# Designing a minibinder for methylated-DNA-(protein)-cysteine S-methyltransferase

Target methyltransferase: MDHEFGEPTSTTDRKLCMNDHAPLSPPGADAETRRTAVYLVMSQIPPGKVVSYGELAAMAGLGRAARWVGRLMSQLPDDTSLPWHRVIAAGGRLSLPAGTAAGHEQRMRLRAEGLTIVNDRVDMRRHGWHSTELNG

Starting binder: MSNKEKAKKIFIKMVKYFLMMDLSDEESKRLKELGKELKEVAGKENPEAREYLLDYIKDVLENNDGLGFLMKRFMKDIMKKL

Structure prediction before any mutation:
Amino acid sequence: MDHEFGEPTSTTDRKLCMNDHAPLSPPGADAETRRTAVYLVMSQIPPGKVVSYGELAAMAGLGRAARWVGRLMSQLPDDTSLPWHRVIAAGGRLSLPAGTAAGHEQRMRLRAEGLTIVNDRVDMRRHGWHSTELNG
Amino acid sequence: MSNKEKAKKIFIKMVKYFLMMDLSDEESKRLKELGKELKEVAGKENPEAREYLLDYIKDVLENNDGLGFLMKRFMKDIMKKL
Repeated sequence: MDHEFGEPTSTTDRKLCMNDHAPLSPPGADAETRRTAVYLVMSQIPPGKVVSYGELAAMAGLGRAARWVGRLMSQLPDDTSLPWHRVIAAGGRLSLPAGTAAGHEQRMRLRAEGLTIVNDRVDMRRHGWHSTELNG
Repeated sequence: MSNKEKAKKIFIKMVKYFLMMDLSDEESKRLKELGKELKEVAGKENPEAREYLLDYIKDVLENNDGLGFLMKRFMKDIMKKL
């Protein structure tokens, strides 16, 4: 019963899955485990690459949970170091409007990483992290 | 329903759409339509509803420590467009 270590940014959250006689999960353990998995994958997205919310969910082991990942993204703190700008809507679409502060920052950071944005879309064949085998 | 009540309901619906972040084209269009509806109900032509809604949004921003920065920016953008 050690809830002080359940903070979303803690890497020690994996300890929840280790017992043969698994204790009752703390309230929110499934959510905390899912959050940690998403953050881990998200932190690994390289500069110049993007993933969709649905791809991020699948890579994190959550199945079809794009909307849940979106909600998680909307709750990131101001000082996050996670590359939220590299997570976009399906088909390469930038759903954060260009006229908003967040949409402007996202586009600015993606362009600085070498992405071309046309009609609020990024070429997923070129810049998708798991939708292409371009890492070679 | 009063313009104040309509404005609050429209704003809450816009927040619910934004919370999903992975919006389809149809949902993005609907969010834009809600923004237009909000301006009709609580824009400059309706100063009492406008003042009410601005005060409500400011209160939400001040009293919800759990709001992420993307949501805060979205709410601030709504205020700027009224």

All structures and binding changes here are computed predictions, with no laboratory measurement behind them.

## The loop after helix 1 and the face of helix 4

What happens when the binder takes Asp22Asn in this loop and Asp77Asn in helix 4?

Prediction: The mutant is inferior by the score, so the starting design remains the baseline, the best design so far. Asp22 rests against target Tyr53 and Asp77 against target Thr100. With both charges removed, the binder has no reliable placement, and either edit could be responsible.

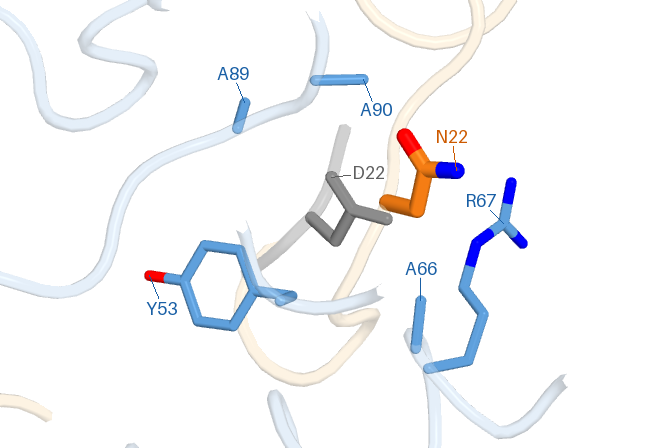
Asp22Asn on the baseline pose, with the old side chain gray, the new one orange, and target residues including Tyr53 and Arg67 blue. In every panel, a dashed line is a polar contact in that particular model; the text counts only contacts that most of the models share.

How does Glu27Tyr in helix 2 fare alongside Leu70Pro in helix 4?

Prediction: The pair is expected to hurt. Glu27 forms a salt bridge with target Arg67, and Leu70 lies against target Trp84. The mutant's pose is uncertain, perhaps because tyrosine lacks the charge, proline disrupts the helix, or both.

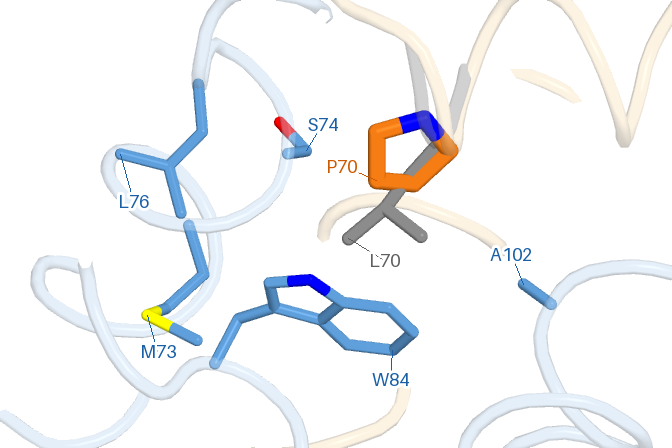
Leu70Pro overlaid on the baseline pose near target Met73 and Trp84.

What does adding a hydroxyl in helix 4, through Phe69Tyr, do?

Prediction: Predicted binding is essentially unchanged, and Phe69 stays. Both rings contact target Asp78 and Trp84, and the backbone hydrogen bond with target Leu76 persists. Tyrosine adds a hydrogen bond to target Glu105 but gives up packing against Leu76. These shifts and others elsewhere may cancel out.

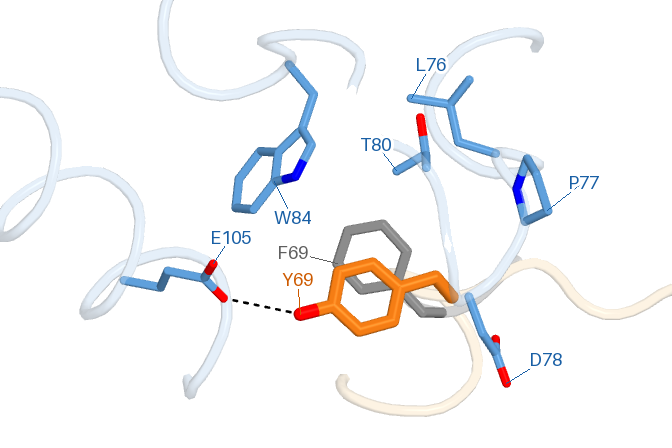
Phe69Tyr among target Leu76, Asp78, Trp84 and Glu105.

What if Met21Ser shortens a side chain in the loop?

Prediction: This mutant is a poorer predicted binder. Met21 nestles among target Tyr53, Gly70, Ser74 and Leu96, while its backbone hydrogen-bonds to target Ser95. Serine yields no dependable pose, probably being too small and polar to fill that space.

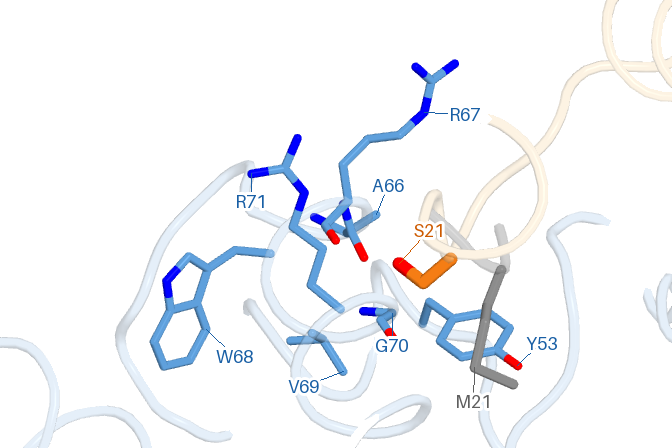
Met21Ser on the baseline pose beside target Tyr53 and Gly70.

How do Gly68Leu, just before helix 4, and Asp77Thr, within it, work together?

Prediction: Predicted binding is reduced. Gly68 only grazes target Ser74, Gln75 and Leu76, while Asp77 meets target Thr100. The mutant cannot be placed with confidence. Leucine may crowd the turn, but its effect cannot be separated from the loss of aspartate.

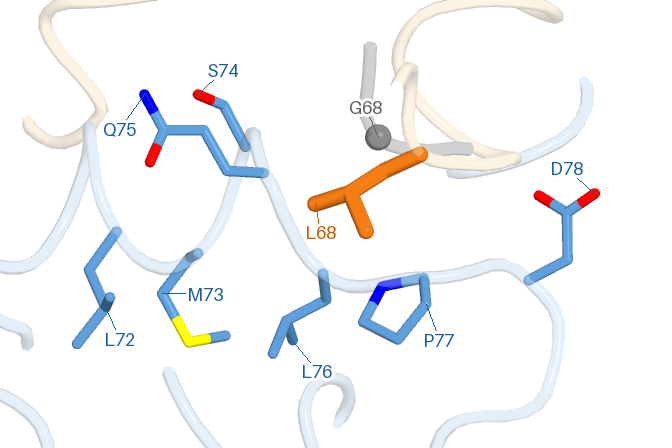
Gly68Leu on the baseline pose near target Ser74, Gln75 and Leu76.

What comes of putting a small amide in helix 4 with Phe69Asn?

Prediction: The edit is expected to hurt. The phenyl ring lies against target Leu76, Asp78 and Trp84, a surface that asparagine presumably cannot cover. No trustworthy pose emerges.

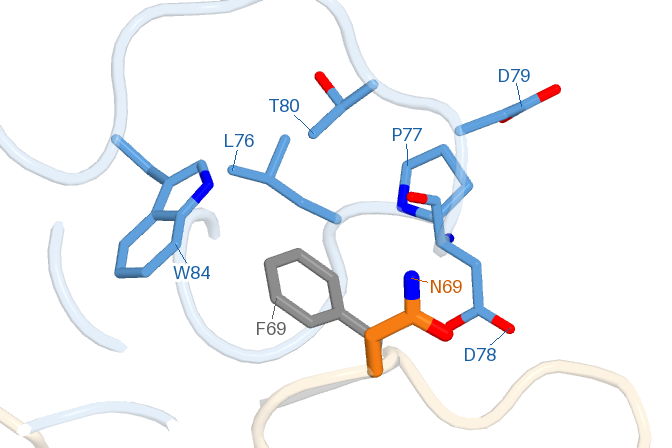
Phe69Asn on the baseline pose by target Leu76, Asp78 and Trp84.

How does the loop respond to the aromatic edit Met21Tyr?

Prediction: By the score, the mutant is inferior. Its placement is unsettled, so it is unclear whether the contacts with target Tyr53 and Leu96 survive. Together with the serine result, this suggests a site suited to methionine's flexible, nonpolar chain.

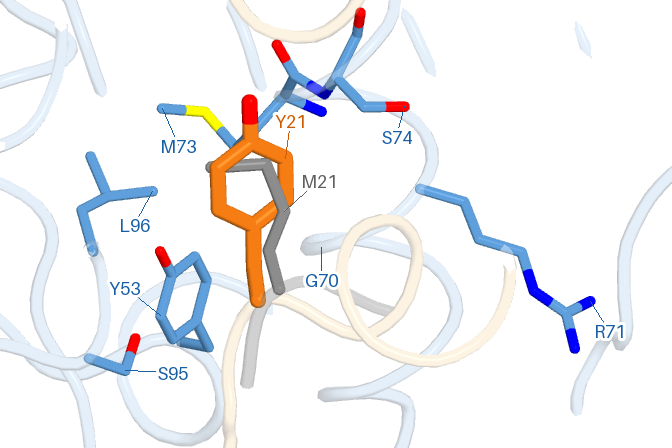
Met21Tyr with target Tyr53, Gly70, Ser74 and Leu96.

What does a negative charge in the same loop, from Leu23Asp, do?

Prediction: Predicted binding is reduced. Leu23 hydrogen-bonds to target Arg93 through its backbone, and the mutant has no reliable pose. Aspartate could make the same bond, so that contact alone does not explain the result.

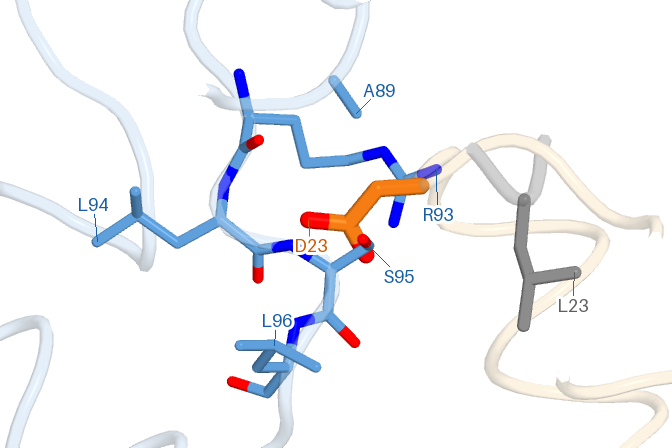
Leu23Asp on the baseline pose near target Arg93 and Ser95.

## Helix 4 and the residues facing target Arg93

What follows from Met71Thr in helix 4?

Prediction: Predicted binding is improved, and this mutant becomes the baseline. Methionine only brushes target Ser74, whereas threonine hydrogen-bonds to its backbone, so a short hydroxyl side chain seems to suit the spot. Binder Phe69, Phe74 and Lys81 also gain contacts with target Thr80, Thr100 and Gly99, respectively, although binder Leu19 loses its backbone bond with target Arg71.

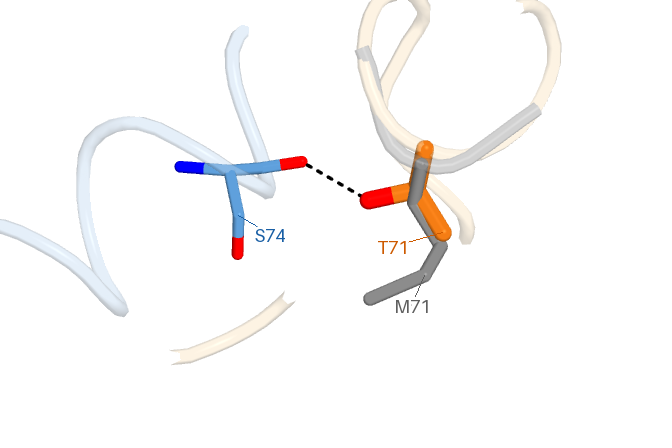
Met71Thr beside target Ser74.

How does a larger ring, from Phe69Trp, fare on this baseline?

Prediction: The mutant is a far poorer predicted binder. Phe69 now fits against target Leu76, Pro77, Asp78, Thr80 and Trp84. Tryptophan leaves the pose uncertain, plausibly because its double ring is too bulky.

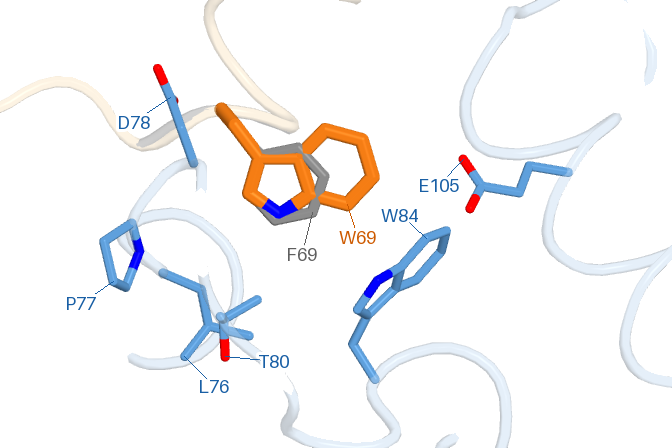
Phe69Trp on the baseline pose among target Leu76, Thr80 and Trp84.

What about lengthening a polar side chain in helix 2 with Ser28Gln?

Prediction: It is expected to hurt. Glutamine keeps serine's hydrogen bond to target Arg93, adds bonds to the backbone of target Leu94 and Ser95, and leans against Ser95. These added contacts do not account for the decline.

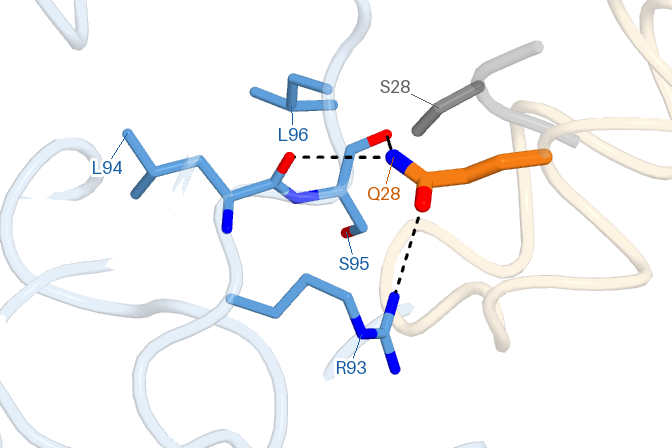
Ser28Gln with target Arg93, Leu94 and Ser95.

What happens when Phe69Gly removes a helix 4 side chain altogether?

Prediction: Predicted binding is greatly reduced. The backbone bond with target Leu76 survives, but the ring's packing disappears, as does the salt bridge from binder Lys72 to target Asp78. The ring appears to supply much of this position's value, and glycine may also loosen the helix.

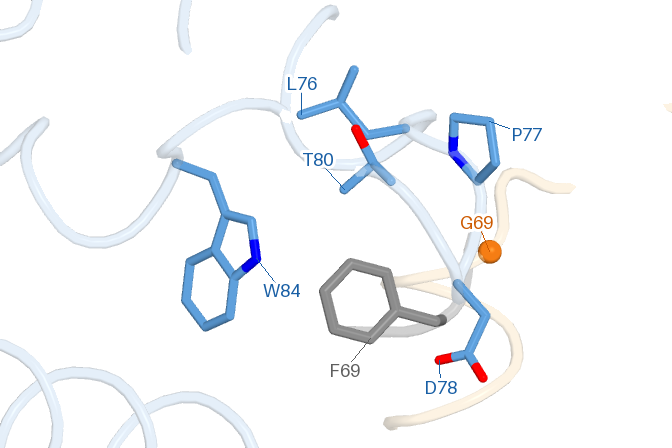
Phe69Gly facing target Leu76, Asp78 and Trp84.

How does the loop edit Leu23Asp behave with Thr71 in the binder?

Prediction: The mutant is far inferior by the score. The baseline's backbone bond to target Arg93 again gives way to an unreliable pose. One possibility is that leucine helps hold the loop in shape and a charged residue cannot.

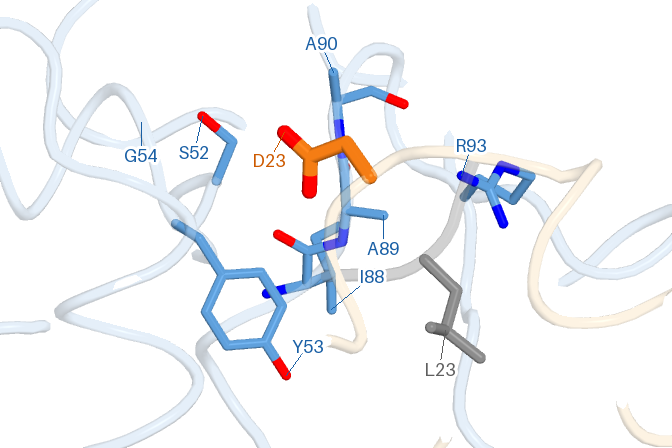
Leu23Asp on the baseline pose near target Tyr53, Ala89 and Arg93.

## The loop before helix 4, and helix 1

What does Asn64Glu do in this loop?

Prediction: The edit is expected to help, and it joins the baseline. Neither residue touches the target consistently, and binder Lys72 loses its salt bridge with target Asp78, so the contacts leave the gain unexplained.

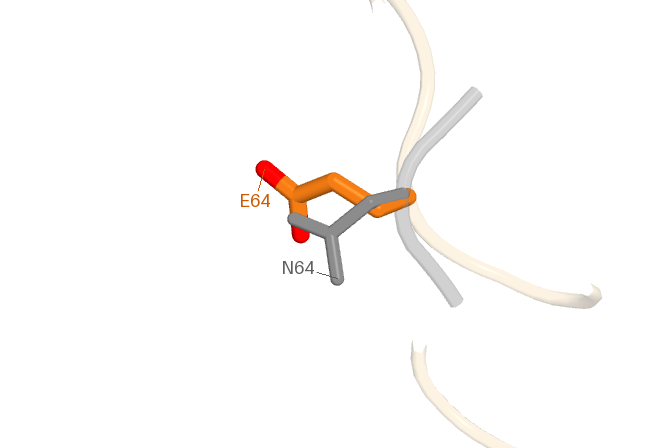
Asn64Glu, with no target residue near enough to draw.

How do Leu19Met and Met20Ile fare together at the end of helix 1?

Prediction: This mutant is a better predicted binder, and both edits are carried forward. The old side chains only skim the target around Gly70 and Arg71. Now Met19 settles against target Ser74 and Ile20 against target Arg67. Closer packing may explain the gain, though this comparison cannot divide the credit.

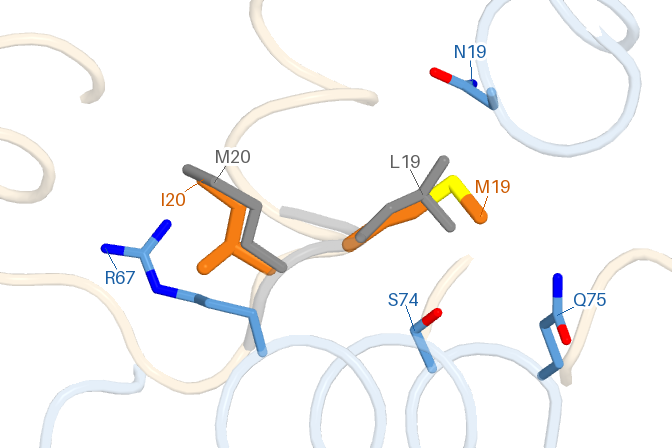
Leu19Met and Met20Ile near target Arg67 and Ser74, with the old binder laid onto the new pose.

What if Glu64Leu makes the loop position nonpolar?

Prediction: Predicted binding is sharply reduced. In the current baseline Glu64 rests against target Leu16, while leucine finds no lasting contact. Binder Lys72 regains its salt bridge with target Asp78, evidently without compensating. Since glutamate outranks both asparagine and leucine, its charge may matter.

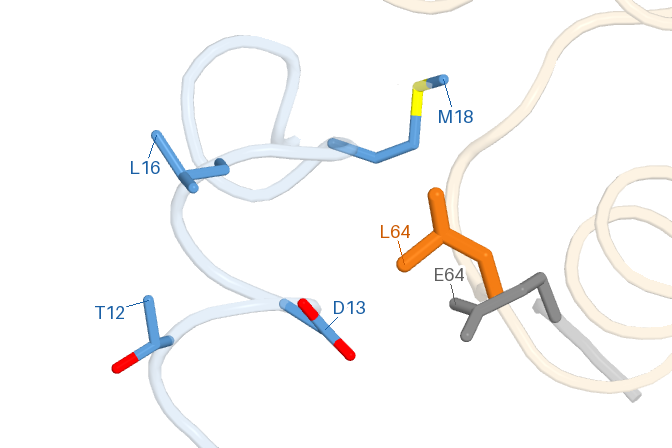
Glu64Leu near target Asp13 and Leu16.

What is the effect of pairing Lys9Glu with Ile20Met in helix 1?

Prediction: The mutant is about level by the score, and the baseline stays. Position 9 makes no steady target contact with either side chain. Met20 touches target Arg67 more lightly than isoleucine does, while binder Met19 gains a backbone hydrogen bond to target Ser74.

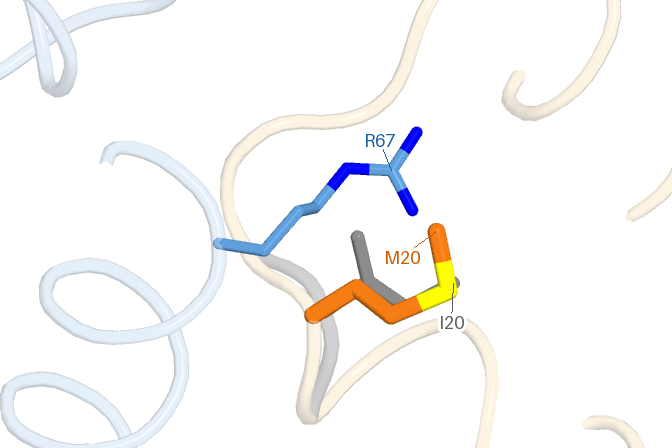
Ile20Met beside target Arg67.

How does a polar side chain there, from Ile20Gln, compare?

Prediction: Predicted binding is roughly unchanged, so Ile20 stays. Glutamine also only grazes target Arg67, and binder Met19 again gains the bond to target Ser74. Position 20 looks tolerant, hinting that Met19 matters more in the earlier pair.

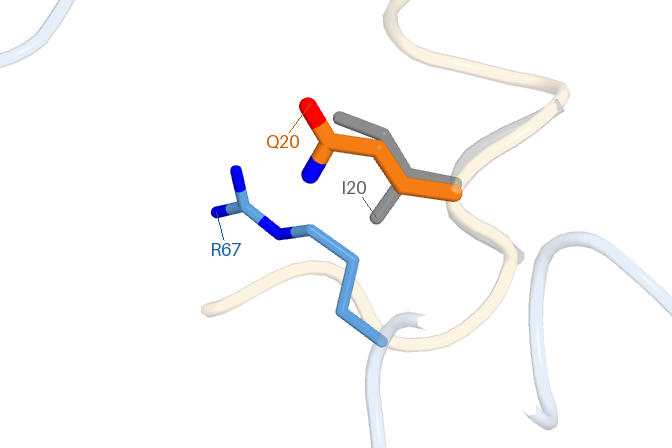
Ile20Gln beside target Arg67.

## The whole interface

The best design carries Leu19Met, Met20Ile, Asn64Glu and Met71Thr, and is a far better predicted binder than the start.

Its sequence: MSNKEKAKKIFIKMVKYFMIMDLSDEESKRLKELGKELKEVAGKENPEAREYLLDYIKDVLENEDGLGFLTKRFMKDIMKKL

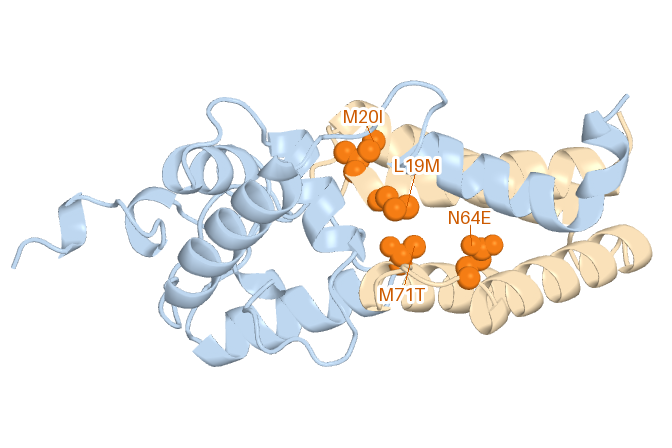
The final complex, with the target pale blue, the binder pale orange, and side chains that differ from the start as orange spheres.

The predictions favor two hydrophobic anchors on the binder: a flexible methionine at position 21, between target Tyr53 and Leu96, and a single aromatic ring at position 69, phenylalanine or tyrosine, against target Trp84. Around these they favor threonine at 71 for bonding to the backbone of target Ser74, glutamate at 64, and probably methionine at 19. Position 20 accepts isoleucine, methionine or glutamine. The best model also keeps salt bridges from binder Asp25, Glu27 and Arg73 to target Arg93, Arg67 and Glu105, respectively, though none is tested alone.

The predictions argue against removing or doubling the ring at 69, and against serine or tyrosine at 21, aspartate at 23, glutamine at 28 and leucine at 64. Binder Asp22, Glu27, Gly68, Leu70 and Asp77 also seem worth keeping, although that evidence comes only from paired edits.